Interviewer: The target is a bacterial thioredoxin, a small protein that uses a pair of cysteines to reduce disulfide bonds in other proteins. The patch to be covered poses an awkward chemical problem. Trp32, Leu74 and Trp75 offer greasy, largely aromatic surface, while Lys62, Arg65, Arg68, Lys73 and Arg92 surround it with positive charge. How can one small binder satisfy both?
Target sequence: MDINRQYAAREPSRAEIDALTEPLVLEFGAPWCGYCREMQPLLEAALSNYSGVRHLKIEDGKGRRLGRLFGVKLWPTLIFMRNGEEMERLVRPDSAESIGAAMKKAFVPA
Starting binder, 68 residues: SKELIEVLSKLSVKEVYDWFWEEYGNVQTGYNFIKELREIAKKHPKLAKKADRVIKKLKKKIEKIESQ

Structure prediction before any mutation:
């Protein structure tokens, strides 16, 4: 499964996020954030078990709006979205297993 | 920064605190903001008291967020 290792060049609007119909993982962080870099391999491992999940890697901080709209206060934060609806979120996940469990809960029908 | 000096000059402690959360919004930028406030307090004595009060509020909130 393809994971973005670089932050998006342009911050998407909330409307652009809401228009995405595939399962979506929003990742908020910054390139200078050590916890964010430590999470990268965990997210890659979790995503390797799924197809059809889109990943957006969003830079946050001064002047950035999307993190404010989602109430992100700590990096990294993962938000699991379906059709514009937040299904789950994880703040500073420390295992691929926890990310995988959140993906299952968010993207796999009960 | 020159922007932060202006903000401290014009706004109350609560307004600066709220501005930080609206403009920066997270713990990691909070540590950098606190460092900058400390530098301003050293260089601008008339702003030092307000800067210290903002630092105190921010540290309290940041500690709470990180302890979750």
């Amino acid at each position: 499964m393809d994971i973005n290792r670089q932050y998006a060049a342009r911050e998407p609007s909330r409307a652009e996020i809401d228009a995405l119909t595939e399962p979506l993982v929003l990742e908020f962080g910054a390139p200078w954030c050590g916890y964010c870099r430590e999470m990268q391999p965990l997210l890659e491992a979790a995503l390797s078990n799924y197809s059809g999940v889109r990943h957006l890697k969003i830079e946050d901080g001064k002047g950035r709006r999307l993190g404010r709209l989602f109430g992100v206060k700590l990096w990294p934060t993962l938000i699991f979205m379906r059709n514009g609806e937040e299904m789950e979120r994880l703040v500073r996940p420390d295992s691929a297993e926890s990310i995988g469990a959140a993906m299952k809960k968010a993207f796999v029908p009960a | 920064s020159k922007e932060l000096i202006e903000v401290l000059s014009k706004l109350s402690v609560k307004e600066v605190y709220d501005w930080f959360w609206e403009e920066y919004g997270n713990v990691q930028t909070g540590y950098n903001f606190i460092k900058e406030l400390r530098e301003i307090a050293k260089k601008h004595p008339k702003l030092a008291k307000k800067a210290d009060r903002v630092i105190k509020k921010l540290k309290k909130k940041i500690e709470k967020i990180e302890s979750q």

Designer: By placing acids opposite the positive charges and side chains that pack well against the tryptophans. The structures here are computed, and so is every verdict on whether a change helps, hurts or leaves binding alone; nothing is measured.

Interviewer: Take E22H+E66S first. How should it rank against the parent sequence?

Designer: In the parent sequence, binder Glu22 forms a salt bridge with the target's Arg65, and binder Glu66 forms one with Arg92. The mutant is predicted to rank far below the parent sequence, which stays as it is. The model finds no reliable placement for either new residue. A likely reason is that two acids facing arginines are gone, though the pair can't be split.

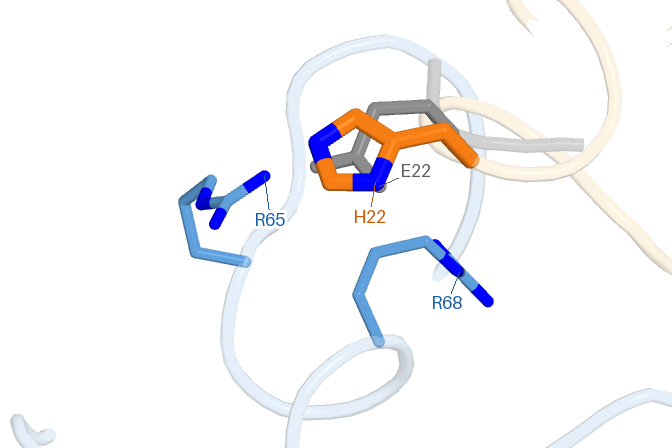
E22H, with the old side chain in gray, the new one in orange and the target's Arg65 and Arg68 in blue, laid onto the earlier design's pose. Throughout, dashed lines are the polar contacts of just the one model drawn; the text counts only contacts that most of the models share.

Interviewer: And E22V+E23V: how does it affect the favourability of binding?

Designer: Glu22 holds the Arg65 salt bridge, and its neighbor Glu23 pairs backbone to backbone with the target's Gly63. Predicted favourability drops sharply, so the parent sequence stands. Neither valine is placed with confidence. Valine carries no charge to offer Arg65, which probably contributes.

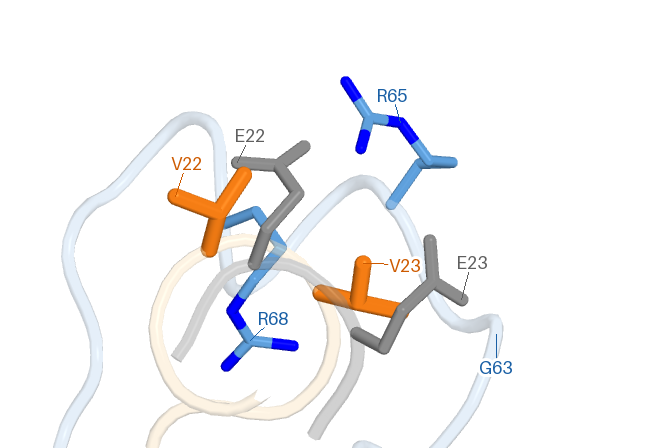
E22V and E23V beside the target's Gly63, Arg65 and Arg68, laid onto the earlier design's pose.

Interviewer: What is the expected outcome of E3H+Q28H?

Designer: Glu3 makes a salt bridge with the target's Lys62. Gln28 packs on Trp32 and Trp75, and its side chain hydrogen-bonds to the backbone of Trp75. Much weaker binding is expected, and the parent sequence is kept. The new contacts can't be read with any certainty. Losing the acid opposite Lys62 may matter, but so may the change at 28.

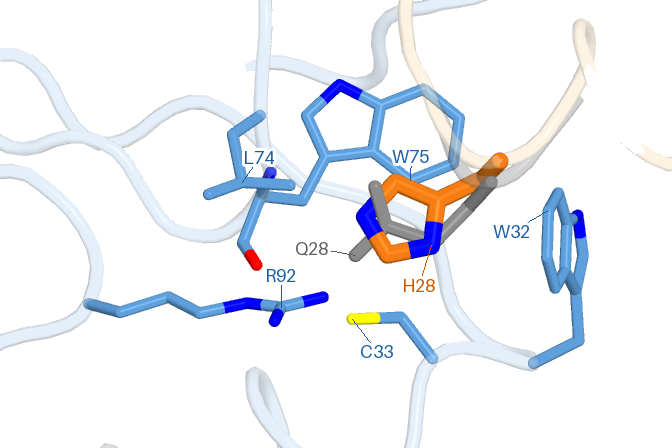
Q28H near the target's Trp32, Cys33, Leu74, Trp75 and Arg92.

Interviewer: Position 28 comes up again in Y24N+Q28Y. Where does that mutant rank?

Designer: Tyr24 packs on the target's Lys62 and hydrogen-bonds through its backbone to Arg68; Gln28 sits against the two tryptophans as before. The mutant is modelled as far below the parent sequence, which is retained. Neither new side chain settles convincingly. Asparagine is smaller than tyrosine and has no ring to lay on Lys62, while tyrosine is bulkier than glutamine at 28; either could be at fault.

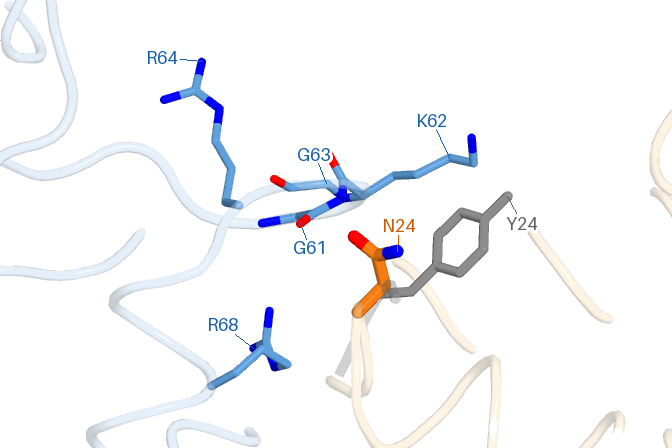
Y24N near the target's Gly61, Lys62, Gly63, Arg64 and Arg68, laid onto the earlier design's pose.

Interviewer: N26M+Q28M puts two methionines near the tryptophans. Does favourability rise or fall?

Designer: Asn26, in a loop, packs on the target's Lys73 and Trp75, next to Gln28's contacts. Favourability is predicted to fall a long way, and the parent sequence remains. The model has no trustworthy position for either methionine. Methionine can't replace the hydrogen bond from Gln28's side chain, a plausible part of the loss.

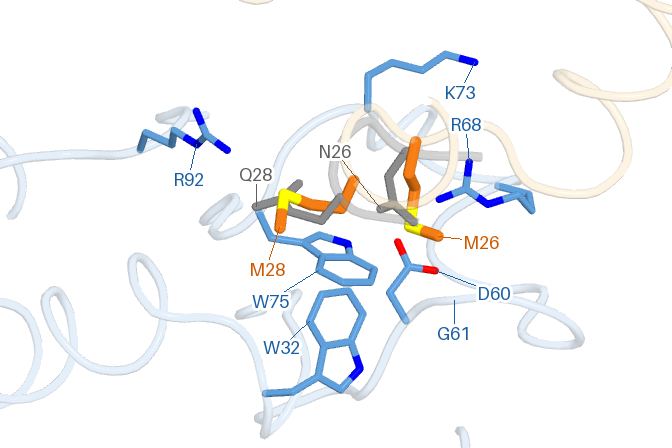
N26M and Q28M near the target's Trp32, Gly61, Lys73 and Trp75.

Interviewer: What about E23Q+V27Q?

Designer: Glu23 pairs with Gly63 through the backbone. Val27 does the same with the target's Lys73 and also packs on Leu74. The expected result is greatly diminished binding, so nothing is carried forward. Again the new contacts are unresolved. One swap removes a negative charge and the other puts a polar group against Leu74, so both are suspects.

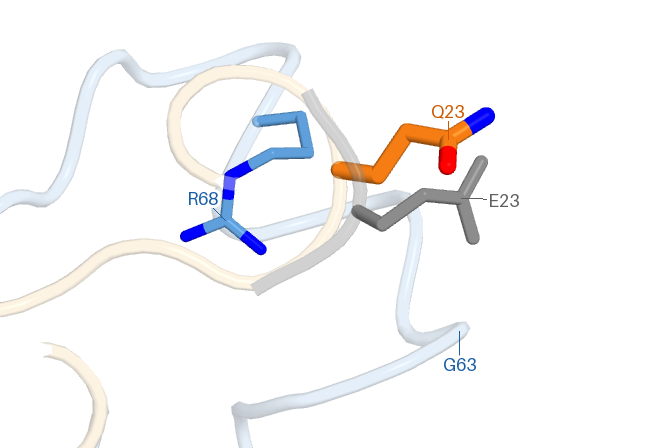
E23Q near the target's Gly63 and Arg68, laid onto the earlier design's pose.

Interviewer: Next, N26A+T29E. How does it rank?

Designer: Asn26 packs on Lys73 and Trp75, and Thr29 packs on Trp32 and Trp75. This mutant is predicted to rank far above the parent sequence and replaces it. Ala26 keeps only Trp75. Glu29 touches Trp32, Gly61 and Trp75, and its side chain hydrogen-bonds to the backbone of Lys62. The longer, acidic side chain probably suits this positively charged edge, though the shared result doesn't prove which change helps.

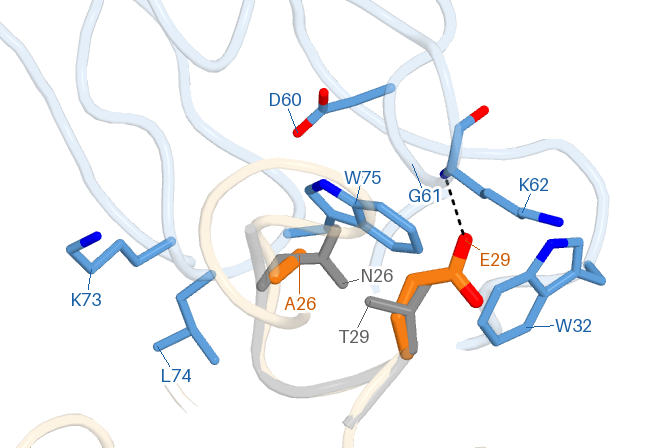
N26A and T29E near the target's Trp32, Gly61, Lys62, Lys73 and Trp75.

Interviewer: With Ala26 and Glu29 now in the parent sequence, what does E3R+Y24Q do to favourability?

Designer: Glu3 bridges to Lys62, and Tyr24 packs on that same lysine. Favourability is computed to go down steeply, and the parent sequence holds. Arg3 finds no lasting contact, as expected for a positive charge facing a lysine. Gln24 still packs on Lys62 and gains a backbone hydrogen bond to Arg68, but Glu22 loses its salt bridge with Arg65 and Glu23 its backbone pairing with Gly63.

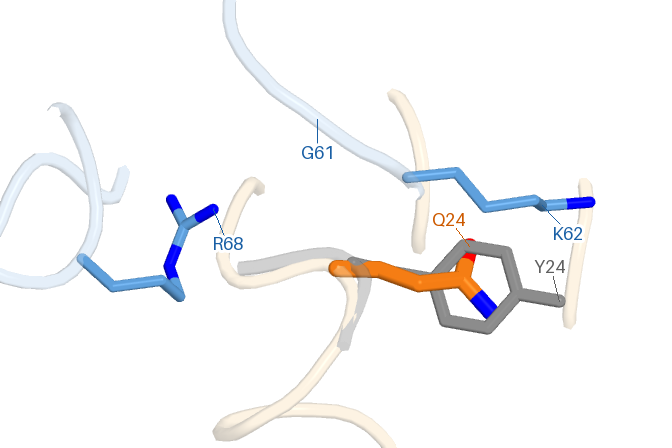
Y24Q near the target's Gly61, Lys62 and Arg68.

Interviewer: E29Q+E66L revisits the new glutamate. What is expected?

Designer: Glu29 packs on Trp32, Gly61 and Trp75 and bonds to Lys62's backbone; Glu66 bridges to Arg92. Binding is expected to be far weaker, so both glutamates stay. Neither replacement has a dependable pose. Each change removes a negative charge from a positively charged neighborhood, which may be the common cause.

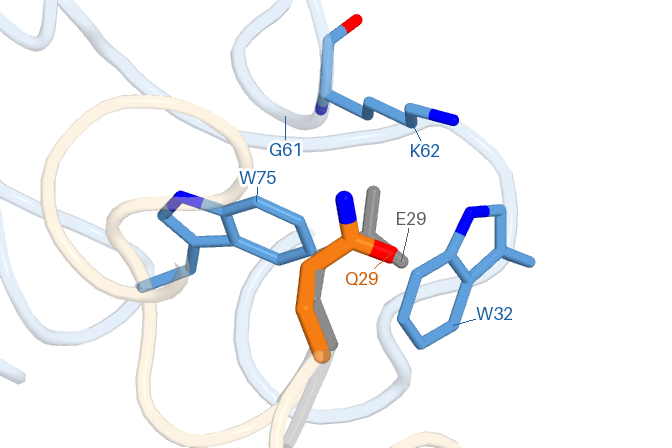
E29Q near the target's Trp32, Gly61, Lys62 and Trp75.

Interviewer: How does A26T+N32F rank?

Designer: Ala26 packs on Trp75, and Asn32 just grazes Trp32. The mutant is predicted to sit below the parent sequence, which continues. Thr26 touches both Lys73 and Trp75, and Phe32 packs on Trp32, yet Glu29 loses its own packing on Trp32. The bulky ring may be competing for that tryptophan.

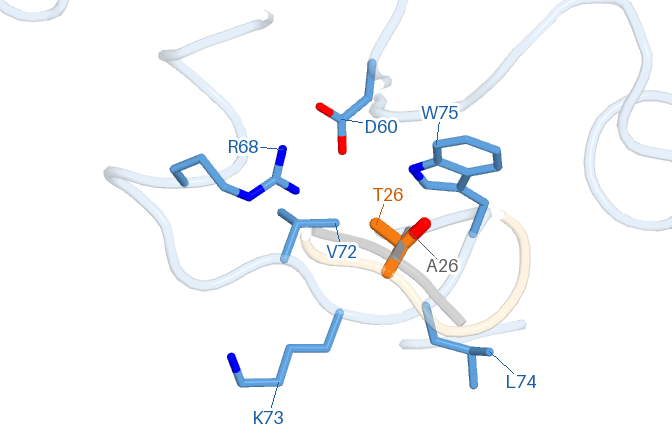
A26T near the target's Arg68, Val72, Lys73, Leu74 and Trp75.

Interviewer: And E23Y+Y24W, with two large aromatics?

Designer: Glu23 now has a salt bridge with Arg65 besides its backbone pairing with Gly63, and Tyr24 packs on Lys62. Predicted favourability goes down, though less drastically than in many of the others, and the parent sequence is unchanged. Tyr23 keeps the Gly63 pairing but not the salt bridge, and Trp24 stays on Lys62. The lost charge pair is the clearest explanation.

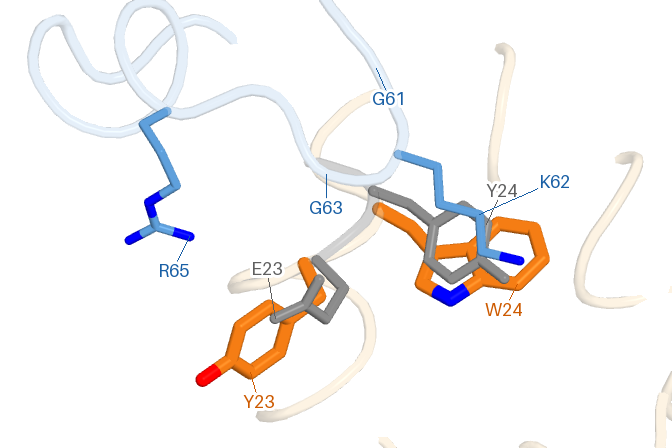
E23Y and Y24W near the target's Gly61, Lys62, Gly63 and Arg65.

Interviewer: What is the likely outcome of W21Q+E29L?

Designer: Trp21 lies at the fringe, near the target's Arg68 and Lys73, and Glu29 has the contacts already described. Strongly diminished binding is predicted, so the parent sequence persists. The model commits to no placement for either residue. Leucine can't form Glu29's side-chain hydrogen bond, but the loss of Trp21 may weigh too.

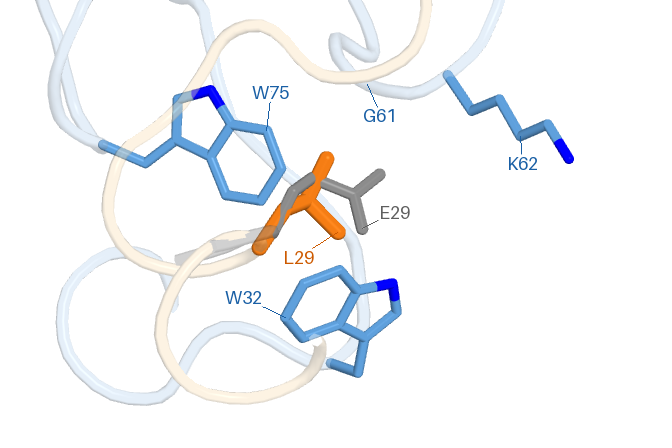
E29L near the target's Trp32, Gly61, Lys62 and Trp75.

Interviewer: E22D+G25L keeps the acid but fills a glycine. Its rank?

Designer: Glu22 contacts Arg65 through both a salt bridge and a backbone hydrogen bond. Gly25, in the loop, lies close to Arg68, Val72 and Lys73. The mutant is modelled far below the parent sequence, which stays. No clear contacts emerge. Aspartate is shorter than glutamate, and leucine adds bulk where there was no side chain; either might disturb the fit.

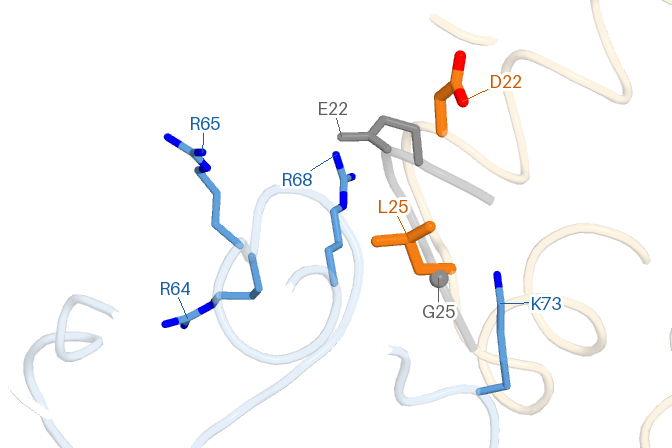
E22D and G25L near the target's Arg64, Arg65, Arg68 and Lys73.

Interviewer: N32L+K57I returns to position 32. How is favourability affected?

Designer: Asn32 merely brushes Trp32, and Lys57 touches nothing on the target. Favourability is predicted to go up, and both changes join the parent sequence. Leu32 packs on Trp32, Ile57 still makes no contact, and Glu22 gains a backbone hydrogen bond to Arg68. A greasy side chain beside a tryptophan is a sensible match, and here Glu29 keeps its place on Trp32.

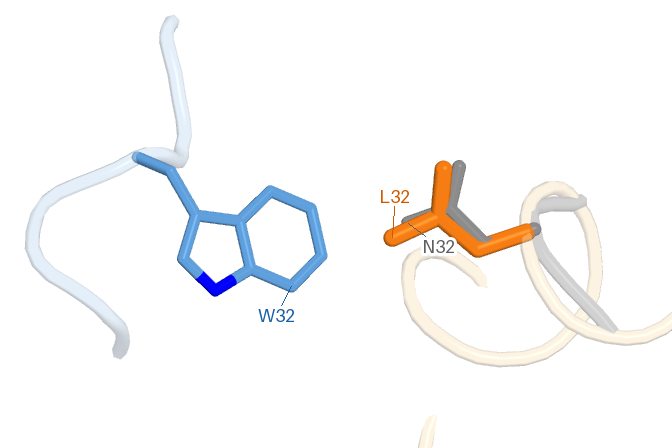
N32L beside the target's Trp32.

Interviewer: S12T+I62M: what is expected there?

Designer: Neither Ser12 nor Ile62 reaches the target. Improved binding is predicted, so Thr12 and Met62 are carried forward. They make no contact either; the one gain is that Glu66 now also packs on Leu74. The contacts don't really explain the result.

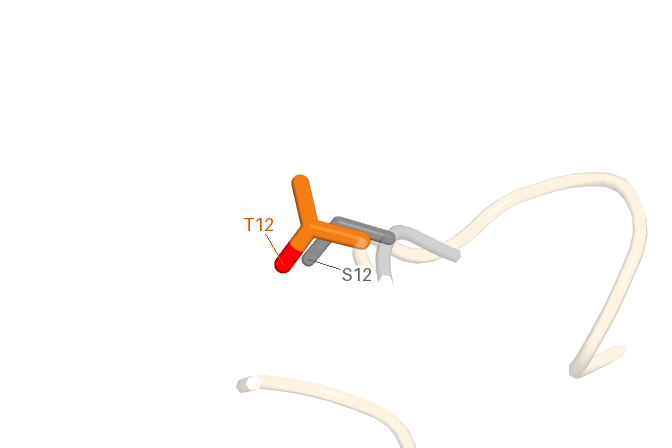
S12T, with no target residue close enough to be drawn.

Interviewer: How does Y24W+G25D rank against that parent sequence?

Designer: Tyr24 packs on Lys62 and hydrogen-bonds through its backbone to Arg68; Gly25 makes only slight contact with Arg68, Val72 and Lys73. The mutant is predicted to fall far below, so neither change is kept. Asp25 does gain a salt bridge with Lys73, but it lies near the target's Asp60, a like charge. Trp24 loses the backbone bond, Glu23 loses both its Gly63 pairing and its Arg65 salt bridge, and Ile65 leaves Lys73. One new charge pair apparently doesn't repay those losses.

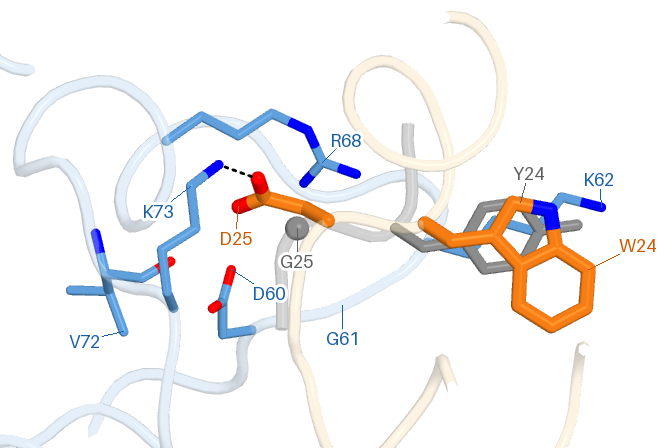
Y24W and G25D near the target's Asp60, Lys62, Arg68 and Lys73.

Interviewer: Would a gentler G25A, combined with E66N, change favourability?

Designer: Gly25 has those slight contacts, while Glu66 packs on Leu74 and bridges to Arg92. Computed favourability goes down markedly, and the parent sequence is kept. Both new residues lack a credible pose. Asparagine has no charge for Arg92, a probable factor, but even alanine's small addition at 25 can't be cleared.

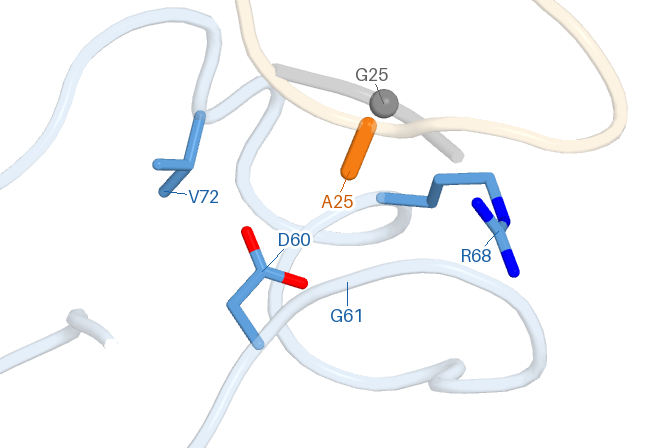
G25A near the target's Asp60, Gly61, Arg68 and Val72.

Interviewer: E29D+K59E preserves the charge at 29. What follows?

Designer: Glu29 reaches Trp32, Gly61, Trp75 and Lys62's backbone; Lys59 has no contact. Much poorer binding is expected, and Glu29 and Lys59 remain. Asp29 keeps the hydrogen bond and Trp75 but loses Trp32 and Gly61, which fits its shorter side chain. Glu59 touches nothing, and Trp21 no longer packs on Lys73.

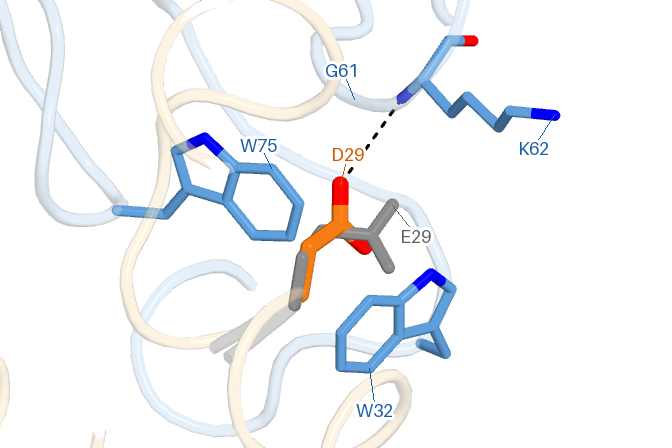
E29D near the target's Trp32, Gly61, Lys62 and Trp75.

Interviewer: And Y24I+Q68K?

Designer: Tyr24 has its Lys62 packing and Arg68 backbone bond, while Gln68 is clear of the target. The mutant is predicted to rank far below the parent sequence, which stands. Ile24 keeps both contacts and Lys68 makes none, but Glu22 and Glu23 lose backbone bonds to Arg68, and Glu23 also loses its Gly63 pairing. Swapping an aromatic ring for an aliphatic chain may unsettle this stretch, though the contacts don't show how.

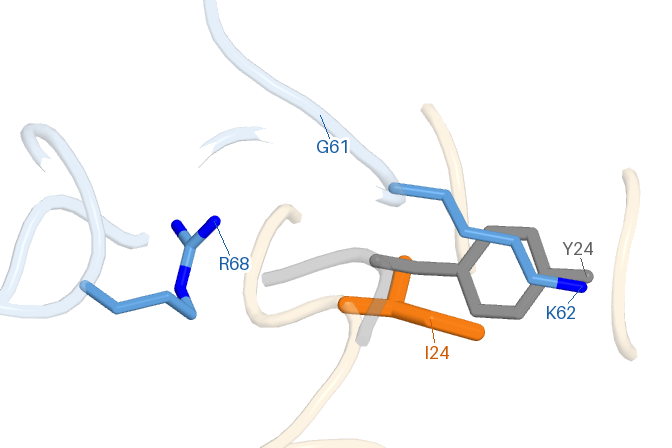
Y24I near the target's Gly61, Lys62 and Arg68.

Interviewer: So which design comes out on top?

Designer: The parent sequence with S12T, N26A, T29E, N32L, K57I and I62M, predicted to bind far better than the starting binder.
Final binder: SKELIEVLSKLTVKEVYDWFWEEYGAVQEGYLFIKELREIAKKHPKLAKKADRVIKILKKKMEKIESQ

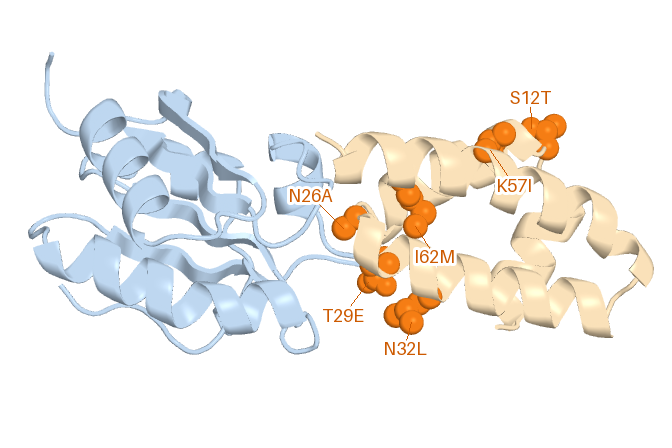
The whole final complex, with the target in pale blue, the binder in pale orange, and the side chains that differ from the start as orange spheres.

Interviewer: What, then, does this target want from a binder?

Designer: The predictions favor acids around the positive rim: Glu3 for Lys62, Glu22 and Glu23 near Arg65, and Glu66 for Arg92. Every replacement tried at those four positions ranks lower, though always alongside a second change. At 29, glutamate is favored over threonine, glutamine, leucine and even aspartate, so length seems to matter as well as charge.

Against the tryptophans, they favor Gln28, which both packs and hydrogen-bonds, and Leu32, where phenylalanine, tested together with A26T, does worse. Ala26 is small and sits in the best design, while threonine and methionine there belong to losing pairs. Val27 suits Leu74, and Tyr24 outranks every substitute tried, again in pairs.

What to avoid is a positive charge facing Lys62, loss of the acids, and any side chain at Gly25, where leucine, aspartate and alanine all appear in poor mutants. Changes away from the interface can also help, as S12T+I62M suggests, for reasons the contacts leave open.